# Fitting a minibinder to the helices of an ArsR-type domain

How can a small protein grip a surface where greasy side chains lie next to charged ones? This site, on an HTH arsR-type domain-containing protein from Thermotogota, is largely helical, with leucine, isoleucine, alanine and phenylalanine among lysines and glutamates. A binder must cover the nonpolar parts without stranding charges away from water.

Target sequence: MNNWLVDIFKALGCEWRIEILKTIAAGKANCLCQLEPLFPLDKTTLSRHIKALVRAGLLLQRKKGVLVELEISSPEVLELISLATKIAKKQKGL

Starting binder, 63 residues: MSEDEEIDEFAERLAELVESGDYEKALELAKKKIEEIGPNSPAFLTYVFWYAFVYMLAKKANS

Predicted starting complex, target first:
Amino acid sequence: MNNWLVDIFKALGCEWRIEILKTIAAGKANCLCQLEPLFPLDKTTLSRHIKALVRAGLLLQRKKGVLVELEISSPEVLELISLATKIAKKQKGL
Amino acid sequence: MSEDEEIDEFAERLAELVESGDYEKALELAKKKIEEIGPNSPAFLTYVFWYAFVYMLAKKANS
Repeated sequence: MNNWLVDIFKALGCEWRIEILKTIAAGKANCLCQLEPLFPLDKTTLSRHIKALVRAGLLLQRKKGVLVELEISSPEVLELISLATKIAKKQKGL
Repeated sequence: MSEDEEIDEFAERLAELVESGDYEKALELAKKKIEEIGPNSPAFLTYVFWYAFVYMLAKKANS
């Protein structure tokens, strides 16, 4: 059937990948080098998470000269992050 | 069963329900899991994001 849907659910199945998405969406980082100091993960592990998010279509990689920039792939993914963050805050705020 | 295996199996179950159009069942399963594990679980945000994703898919399917 449709493997990209399963890929999306599985890509979201890791708290580190969710925090990476939130960090990029908030404008706090837009490349691997900026993500590295924000996470207690080695470069190889962090790169693997980024690749999983790109494969699922949640992030885009863009080559800009020698730099590889990361961005949220679409307005729908930004909406997802915003909605989920709001729901999470209400559950914790109770 | 390990937490990683449970999460993978739950992801597959939600995907199957969404593919068959059973959005309300998918939402209920995710919501129930969120309530069971609570906000201090390391998997909490995963299930919240899954709930939100299914919610958005369901909304588009009905519009």

The binder meets the target mainly through helices 1 and 3. Every mutation is made in the binder, and each mutant is built on and compared with the best design so far. All structures and changes in binding here are computed, not measured.

## L14I and A15E

In helix 1, Leu14 touches target Phe9, and Ala15 touches target Leu5, Val6 and Phe9. What do L14I and A15E do together?

Result: The mutant is predicted to bind far worse. The binder shifts, Ile14 has no steady partner, and Glu15 reaches only target Met1. A charge may suit this nonpolar patch poorly, though either mutation could be responsible.

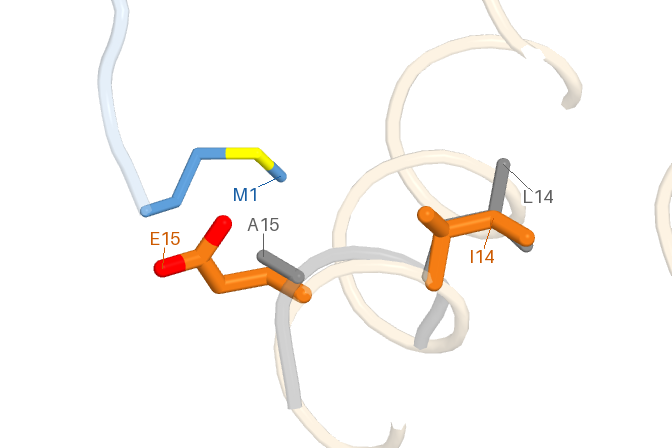
L14I and A15E near target Met1, with the old binder overlaid on the new pose; old side chains are gray, new ones orange and target residues blue. Dashes in these pictures mark polar contacts in a single prediction; the description keeps to bonds found in a majority of the models.

## V18R

Val18, also in helix 1, rests against target Leu5 and Phe9. How does V18R fare?

Result: A much weaker binder is expected. The pose moves and Arg18 only grazes target Leu5, probably because a long, charged side chain cannot settle on this hydrophobic surface.

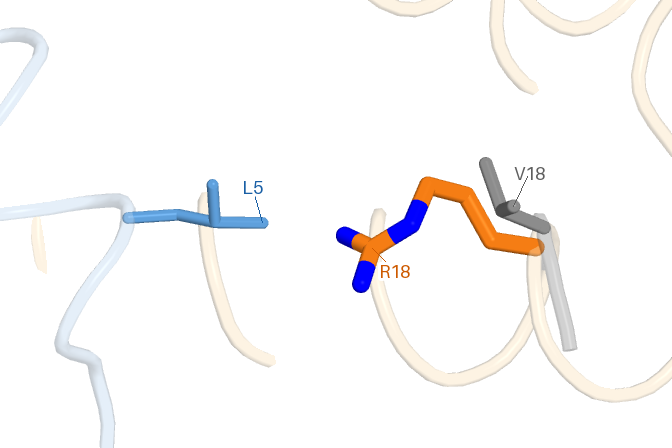
V18R near target Leu5, with the old binder overlaid on the new pose.

## L45F and A52L

In helix 3, Leu45 meets target Ile18, while Ala52 meets target Leu83 and Ala84. What follows when L45F and A52L enlarge both?

Result: The pair is predicted to destabilize the complex greatly. Phe45 adds target Ala84 and Ala88, and Leu52 adds target Ile87, but binder Thr46 loses its hydrogen bond to the target Leu12 backbone, and contacts with target Lys92 disappear. The extra bulk may prop the surfaces apart.

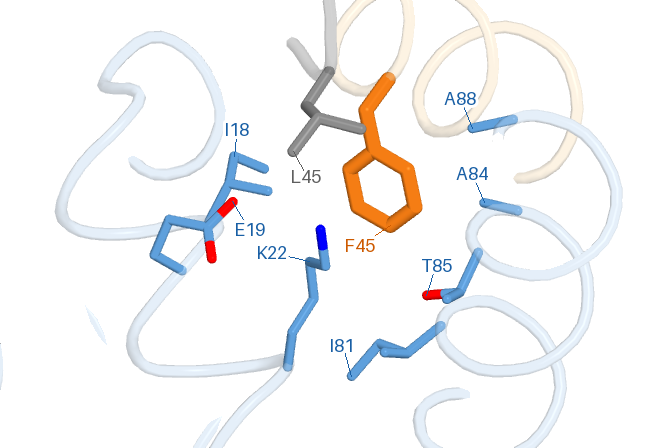
L45F among target Ile18, Ala84 and Ala88.

## W50Y

Trp50 in helix 3 hydrogen-bonds to the backbone of target Phe9 and touches that residue, Leu12 and Gly13. What does W50Y change?

Result: This mutant is predicted to bind better and becomes the best design so far. Tyr50 keeps the hydrogen bond and the contacts with target Phe9 and Leu12, while binder Phe49 now reaches target Leu12 too. The smaller ring may let its neighbor settle in.

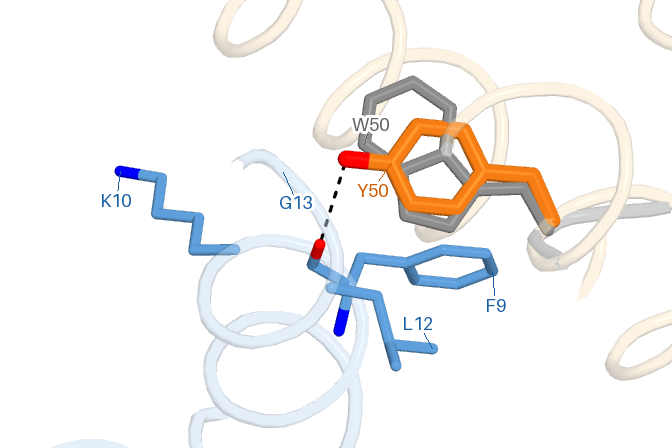
W50Y beside target Phe9, Leu12 and Gly13.

## E19S

Glu19 in helix 1 touches target Met1 and Asn2, hydrogen-bonding to the latter's backbone. Does E19S matter?

Result: Predicted binding is essentially unchanged, and the mutation is not kept. Ser19 just brushes target Asn2 and Leu5, suggesting that the bond to the target's tip contributes little.

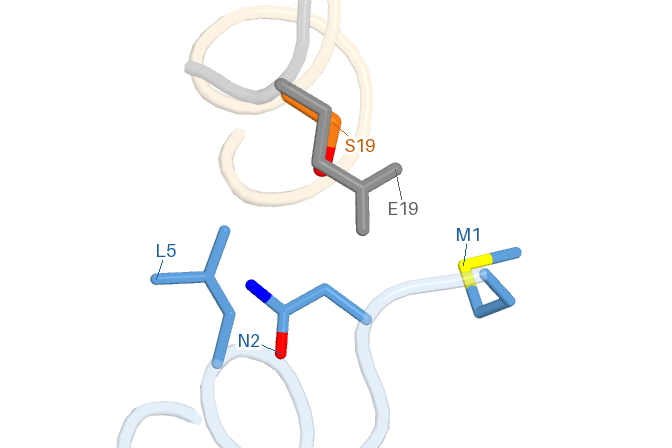
E19S near target Met1, Asn2 and Leu5.

## V48M

Val48 in helix 3 sits against target Ala84, Ile87 and Ala88. What is the effect of V48M?

Result: The mutant is expected to be a far weaker binder. Met48 retains target Ile87 and Ala88 but loses Ala84. The alanines probably form a shallow seat that fits compact valine better than a long chain.

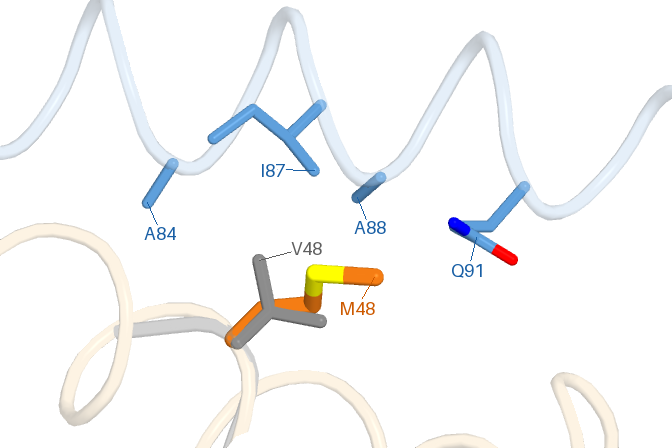
V48M facing target Ala84, Ile87 and Ala88.

## D8E and A52I

Asp8 in helix 1 scarcely reaches target Lys10, and Ala52 lies against target Leu83 and Ala84. How do D8E and A52I fare?

Result: Binding is predicted to be much worse. Glu8 forms a salt bridge with target Lys10 and Ile52 adds target Leu80, yet binder Tyr51 and Tyr55 lose target Ile87 and Leu83, respectively. As with A52L, crowding at position 52 is plausible, though neither substitution is tested alone.

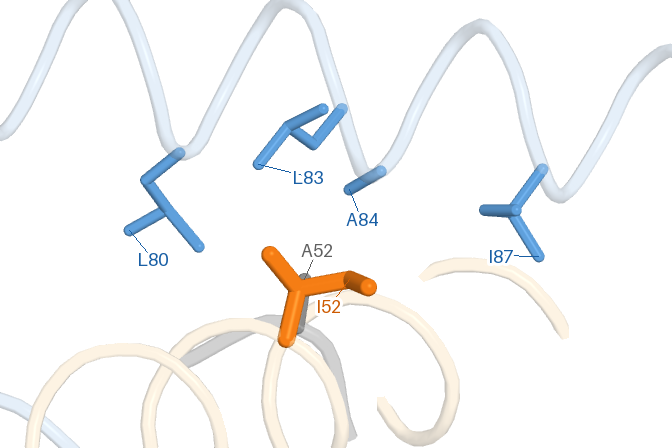
A52I against target Leu80, Leu83, Ala84 and Ile87.

## M56R

Met56 in helix 3 lies along target Glu79, Leu80 and Leu83. What happens when M56R brings in a positive charge?

Result: It is predicted to destabilize the complex. Arg56 keeps those neighbors and makes a salt bridge with target Glu79, which may not repay the cost of holding a charge beside leucines.

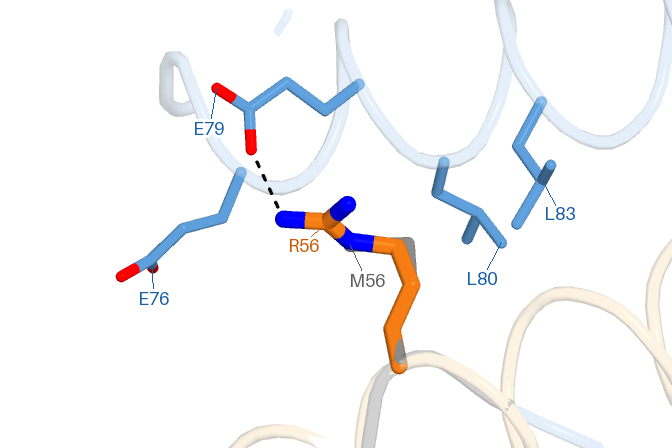
M56R near target Glu76, Glu79, Leu80 and Leu83.

## P42R and L57V

Pro42, in a loop, grazes target Glu15, and Leu57 in helix 3 grazes target Leu5. Do P42R and L57V make a difference?

Result: The mutant is predicted to bind about equally well and is set aside. Arg42 leans on target Glu15 without a salt bridge, and Val57 has no lasting contact. Both positions appear peripheral.

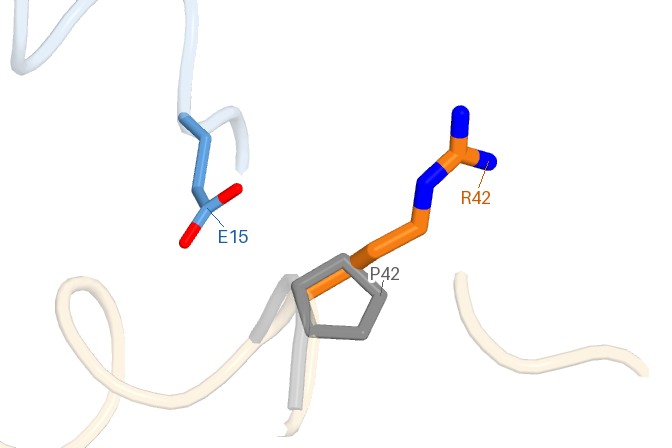
P42R next to target Glu15.

## F44Y and L45V

In helix 3, Phe44 touches target Ala88, Gln91 and Lys92, and Leu45 touches target Ile18. What comes of F44Y with L45V?

Result: A weaker binder is expected. Both new residues keep the same partners, so these contacts offer no clear explanation. Valine may cover less surface, or the new hydroxyl may be awkwardly placed.

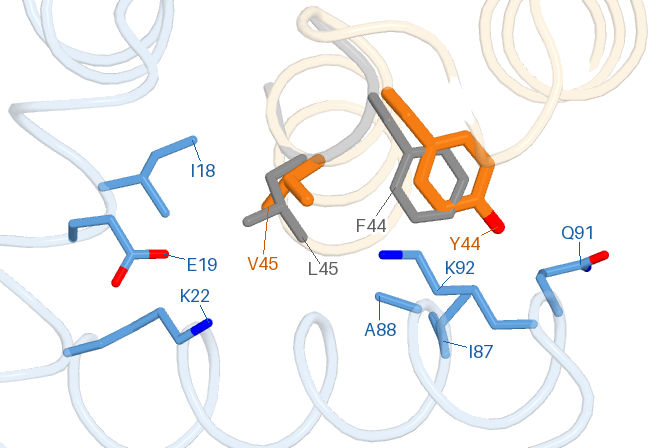
F44Y and L45V with target Ile18, Ala88, Gln91 and Lys92.

## P39T and T46I

Loop residue Pro39 meets target Lys92. Thr46 in helix 3 touches target Gly13 and hydrogen-bonds to the target Leu12 backbone. What do P39T and T46I do?

Result: Together they are predicted to stabilize the complex, and both join W50Y in the best design so far. Thr39 adds target Gln91. Ile46 gives up the hydrogen bond but spreads over target Gly13, Cys14, Glu15 and Ile18. Broader packing may outweigh the lost bond, although the credit cannot be divided between the mutations.

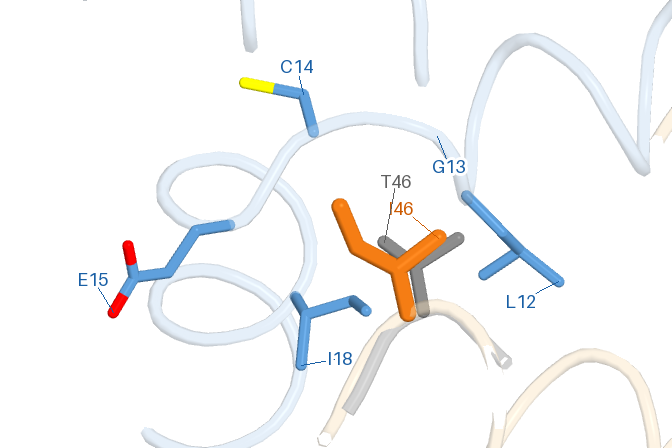
T46I beside target Leu12, Gly13, Cys14, Glu15 and Ile18.

## E19M and Y51K

Glu19 now touches target Asn2, while Tyr51 in helix 3 touches target Ile87. How does the binder respond to E19M and Y51K?

Result: Predicted binding hardly moves, so neither is retained. Met19 only skims target Leu5. Lys51 still meets target Ile87, perhaps using its hydrocarbon stem in place of the ring.

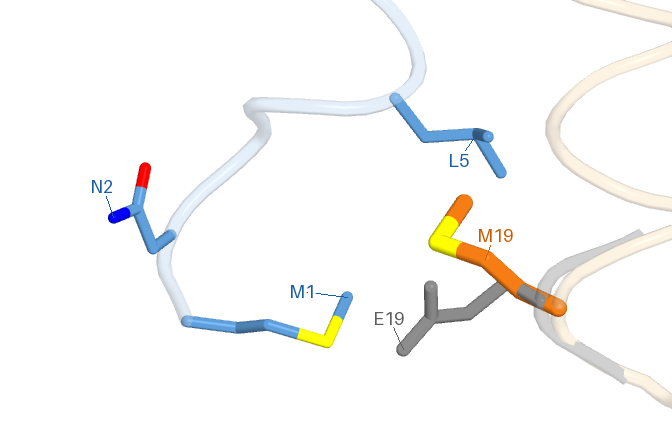
E19M near target Met1, Asn2 and Leu5.

## V18I and Y51K

Val18 contacts target Leu5, and Tyr51 contacts target Ile87. What if Y51K is paired with V18I?

Result: This combination is predicted to bind worse. Lys51 keeps target Ile87, but the pose shifts, Ile18 lacks a steady partner, and binder Ala11 leaves target Phe9. Helix 1 seems to be unseated.

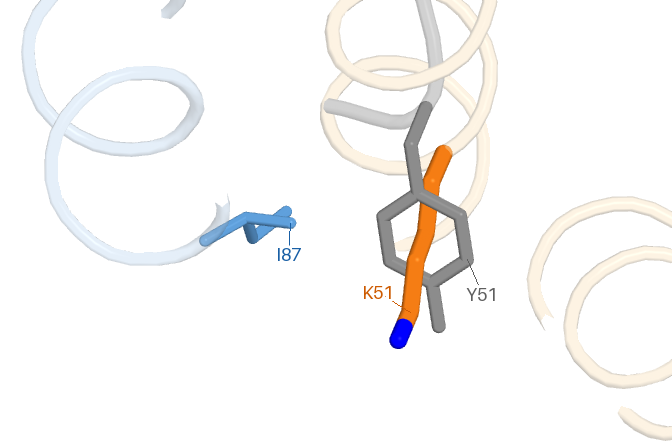
Y51K beside target Ile87.

## V18I

What does V18I do alone, replacing the valine that touches target Leu5?

Result: No appreciable change in binding is predicted, and valine stays. Ile18 reaches target Leu5 and Phe9, so a slightly larger hydrophobic residue appears to fit. The preceding loss probably depends on combining it with Y51K.

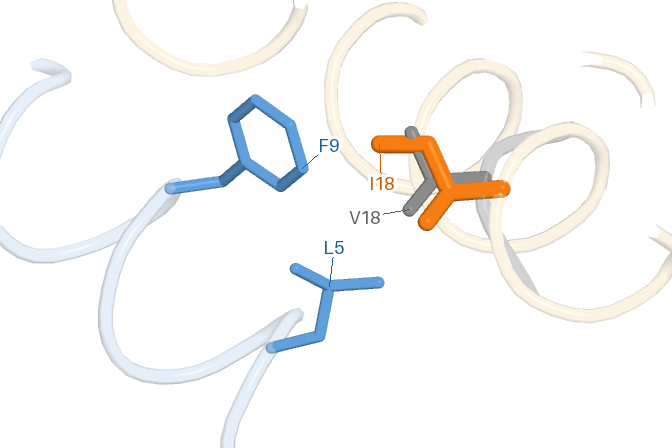
V18I against target Leu5 and Phe9.

## F53L

Phe53 in helix 3 covers target Leu5, Ile8 and Phe9. How does F53L compare?

Result: The mutant is expected to be a similar binder and is not adopted. Leu53 holds only target Phe9, which suggests that a ring is not essential here.

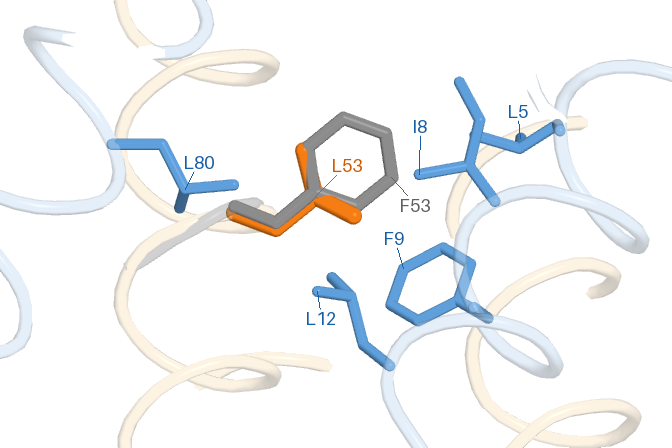
F53L near target Leu5, Ile8, Phe9, Leu12 and Leu80.

## F49I

Phe49 in helix 3 nestles among target Ile18, Leu80, Ile81 and Ala84. What happens with F49I?

Result: Predicted stability stays level, and phenylalanine remains. Ile49 trades target Ile81 for Leu12, so this hydrophobic pocket apparently accepts either shape.

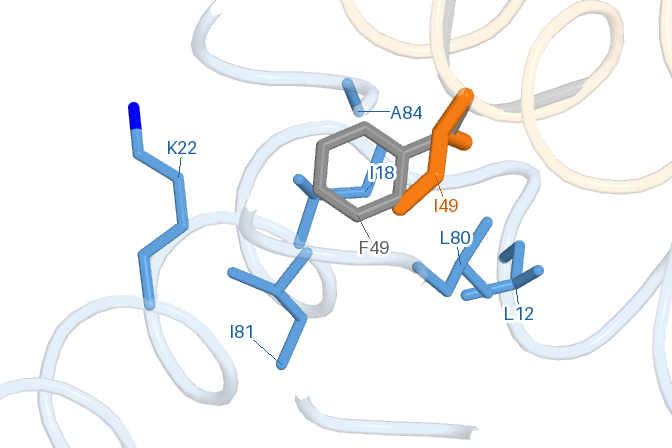
F49I among target Leu12, Ile18, Leu80, Ile81 and Ala84.

## K31Q

Lys31 in helix 2 has no consistent contact with the target. Does K31Q have an effect?

Result: It is predicted to bind much as before and is left out. Gln31 just brushes target Gln91, probably too lightly to matter.

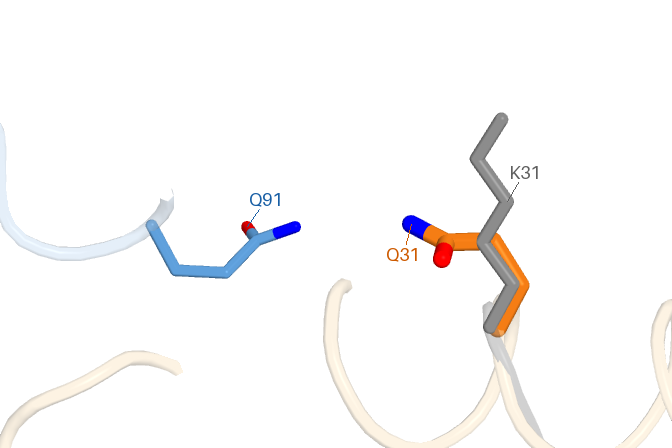
K31Q near target Gln91.

## M56L

Met56 now touches target Glu76, Glu79, Leu80 and Leu83. What about M56L?

Result: The complex is predicted to be about as stable, and methionine is retained. Leu56 loses target Glu76 but keeps the rest. Set beside M56R, this suggests a preference for an uncharged, nonpolar side chain.

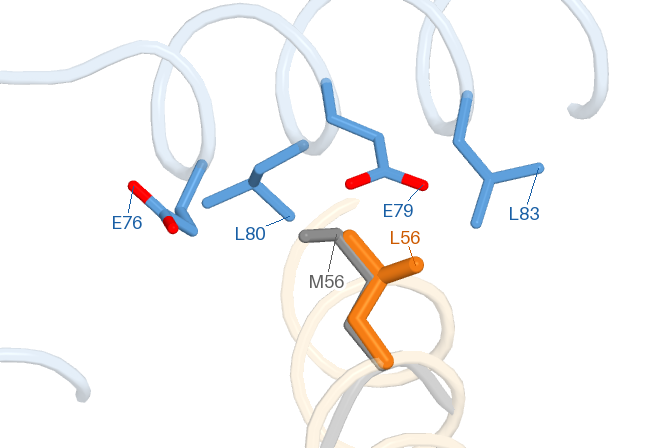
M56L near target Glu76, Glu79, Leu80 and Leu83.

## K60R

Lys60 in helix 3 forms a salt bridge with target Glu76. How does K60R fare?

Result: Little difference in binding is predicted, so lysine stays. Arg60 makes only glancing contact with target Glu76, implying that this bridge adds little.

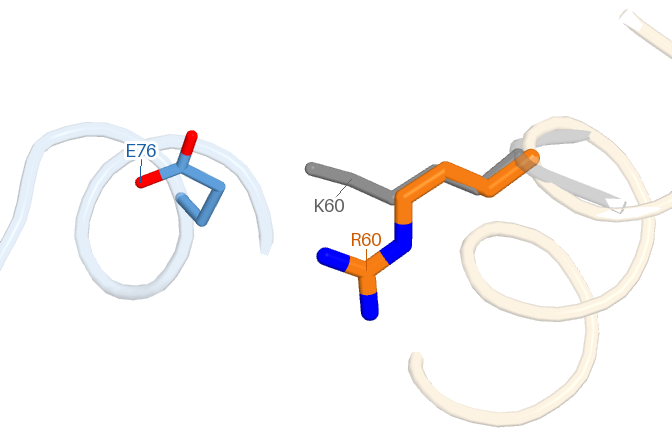
K60R near target Glu76.

## What this target wants from a binder

The best design overall carries P39T, T46I and W50Y. It has a confidently modelled interface and is predicted to bind better than the starting binder.

Final sequence: MSEDEEIDEFAERLAELVESGDYEKALELAKKKIEEIGTNSPAFLIYVFYYAFVYMLAKKANS

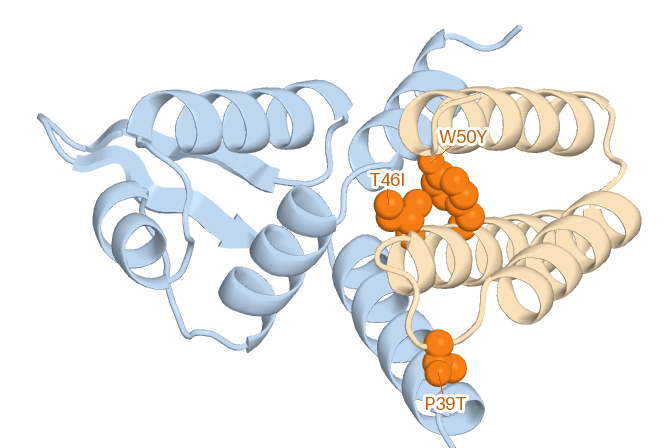
The final complex, with the target pale blue, the binder pale orange and the side chains changed from the start as orange spheres.

The predictions favor a closely fitted, mostly nonpolar face on binder helix 3. They prefer tyrosine to tryptophan at position 50, bonding to the target Phe9 backbone, and favor Ile46 over target Gly13 to Ile18 together with Thr39 near target Gln91. Compact Val48 and Ala52 suit the target helix bearing Ala84, and Phe44 and Leu45 are best left in place. Binder positions 49, 53 and 56 accept more than one hydrophobic shape.

On binder helix 1, the predictions favor keeping Leu14, Ala15 and a small branched residue at 18 against target Leu5 and Phe9. Peripheral binder positions 19, 31, 42, 57 and 60 appear tolerant.

The changes to avoid are arginine at binder positions 18 or 56, methionine at 48 and, on evidence from paired mutations only, glutamate at 15 or bulk at 52. A new salt bridge is no guarantee of better predicted binding, and mutations that seem harmless in other settings can be costly together.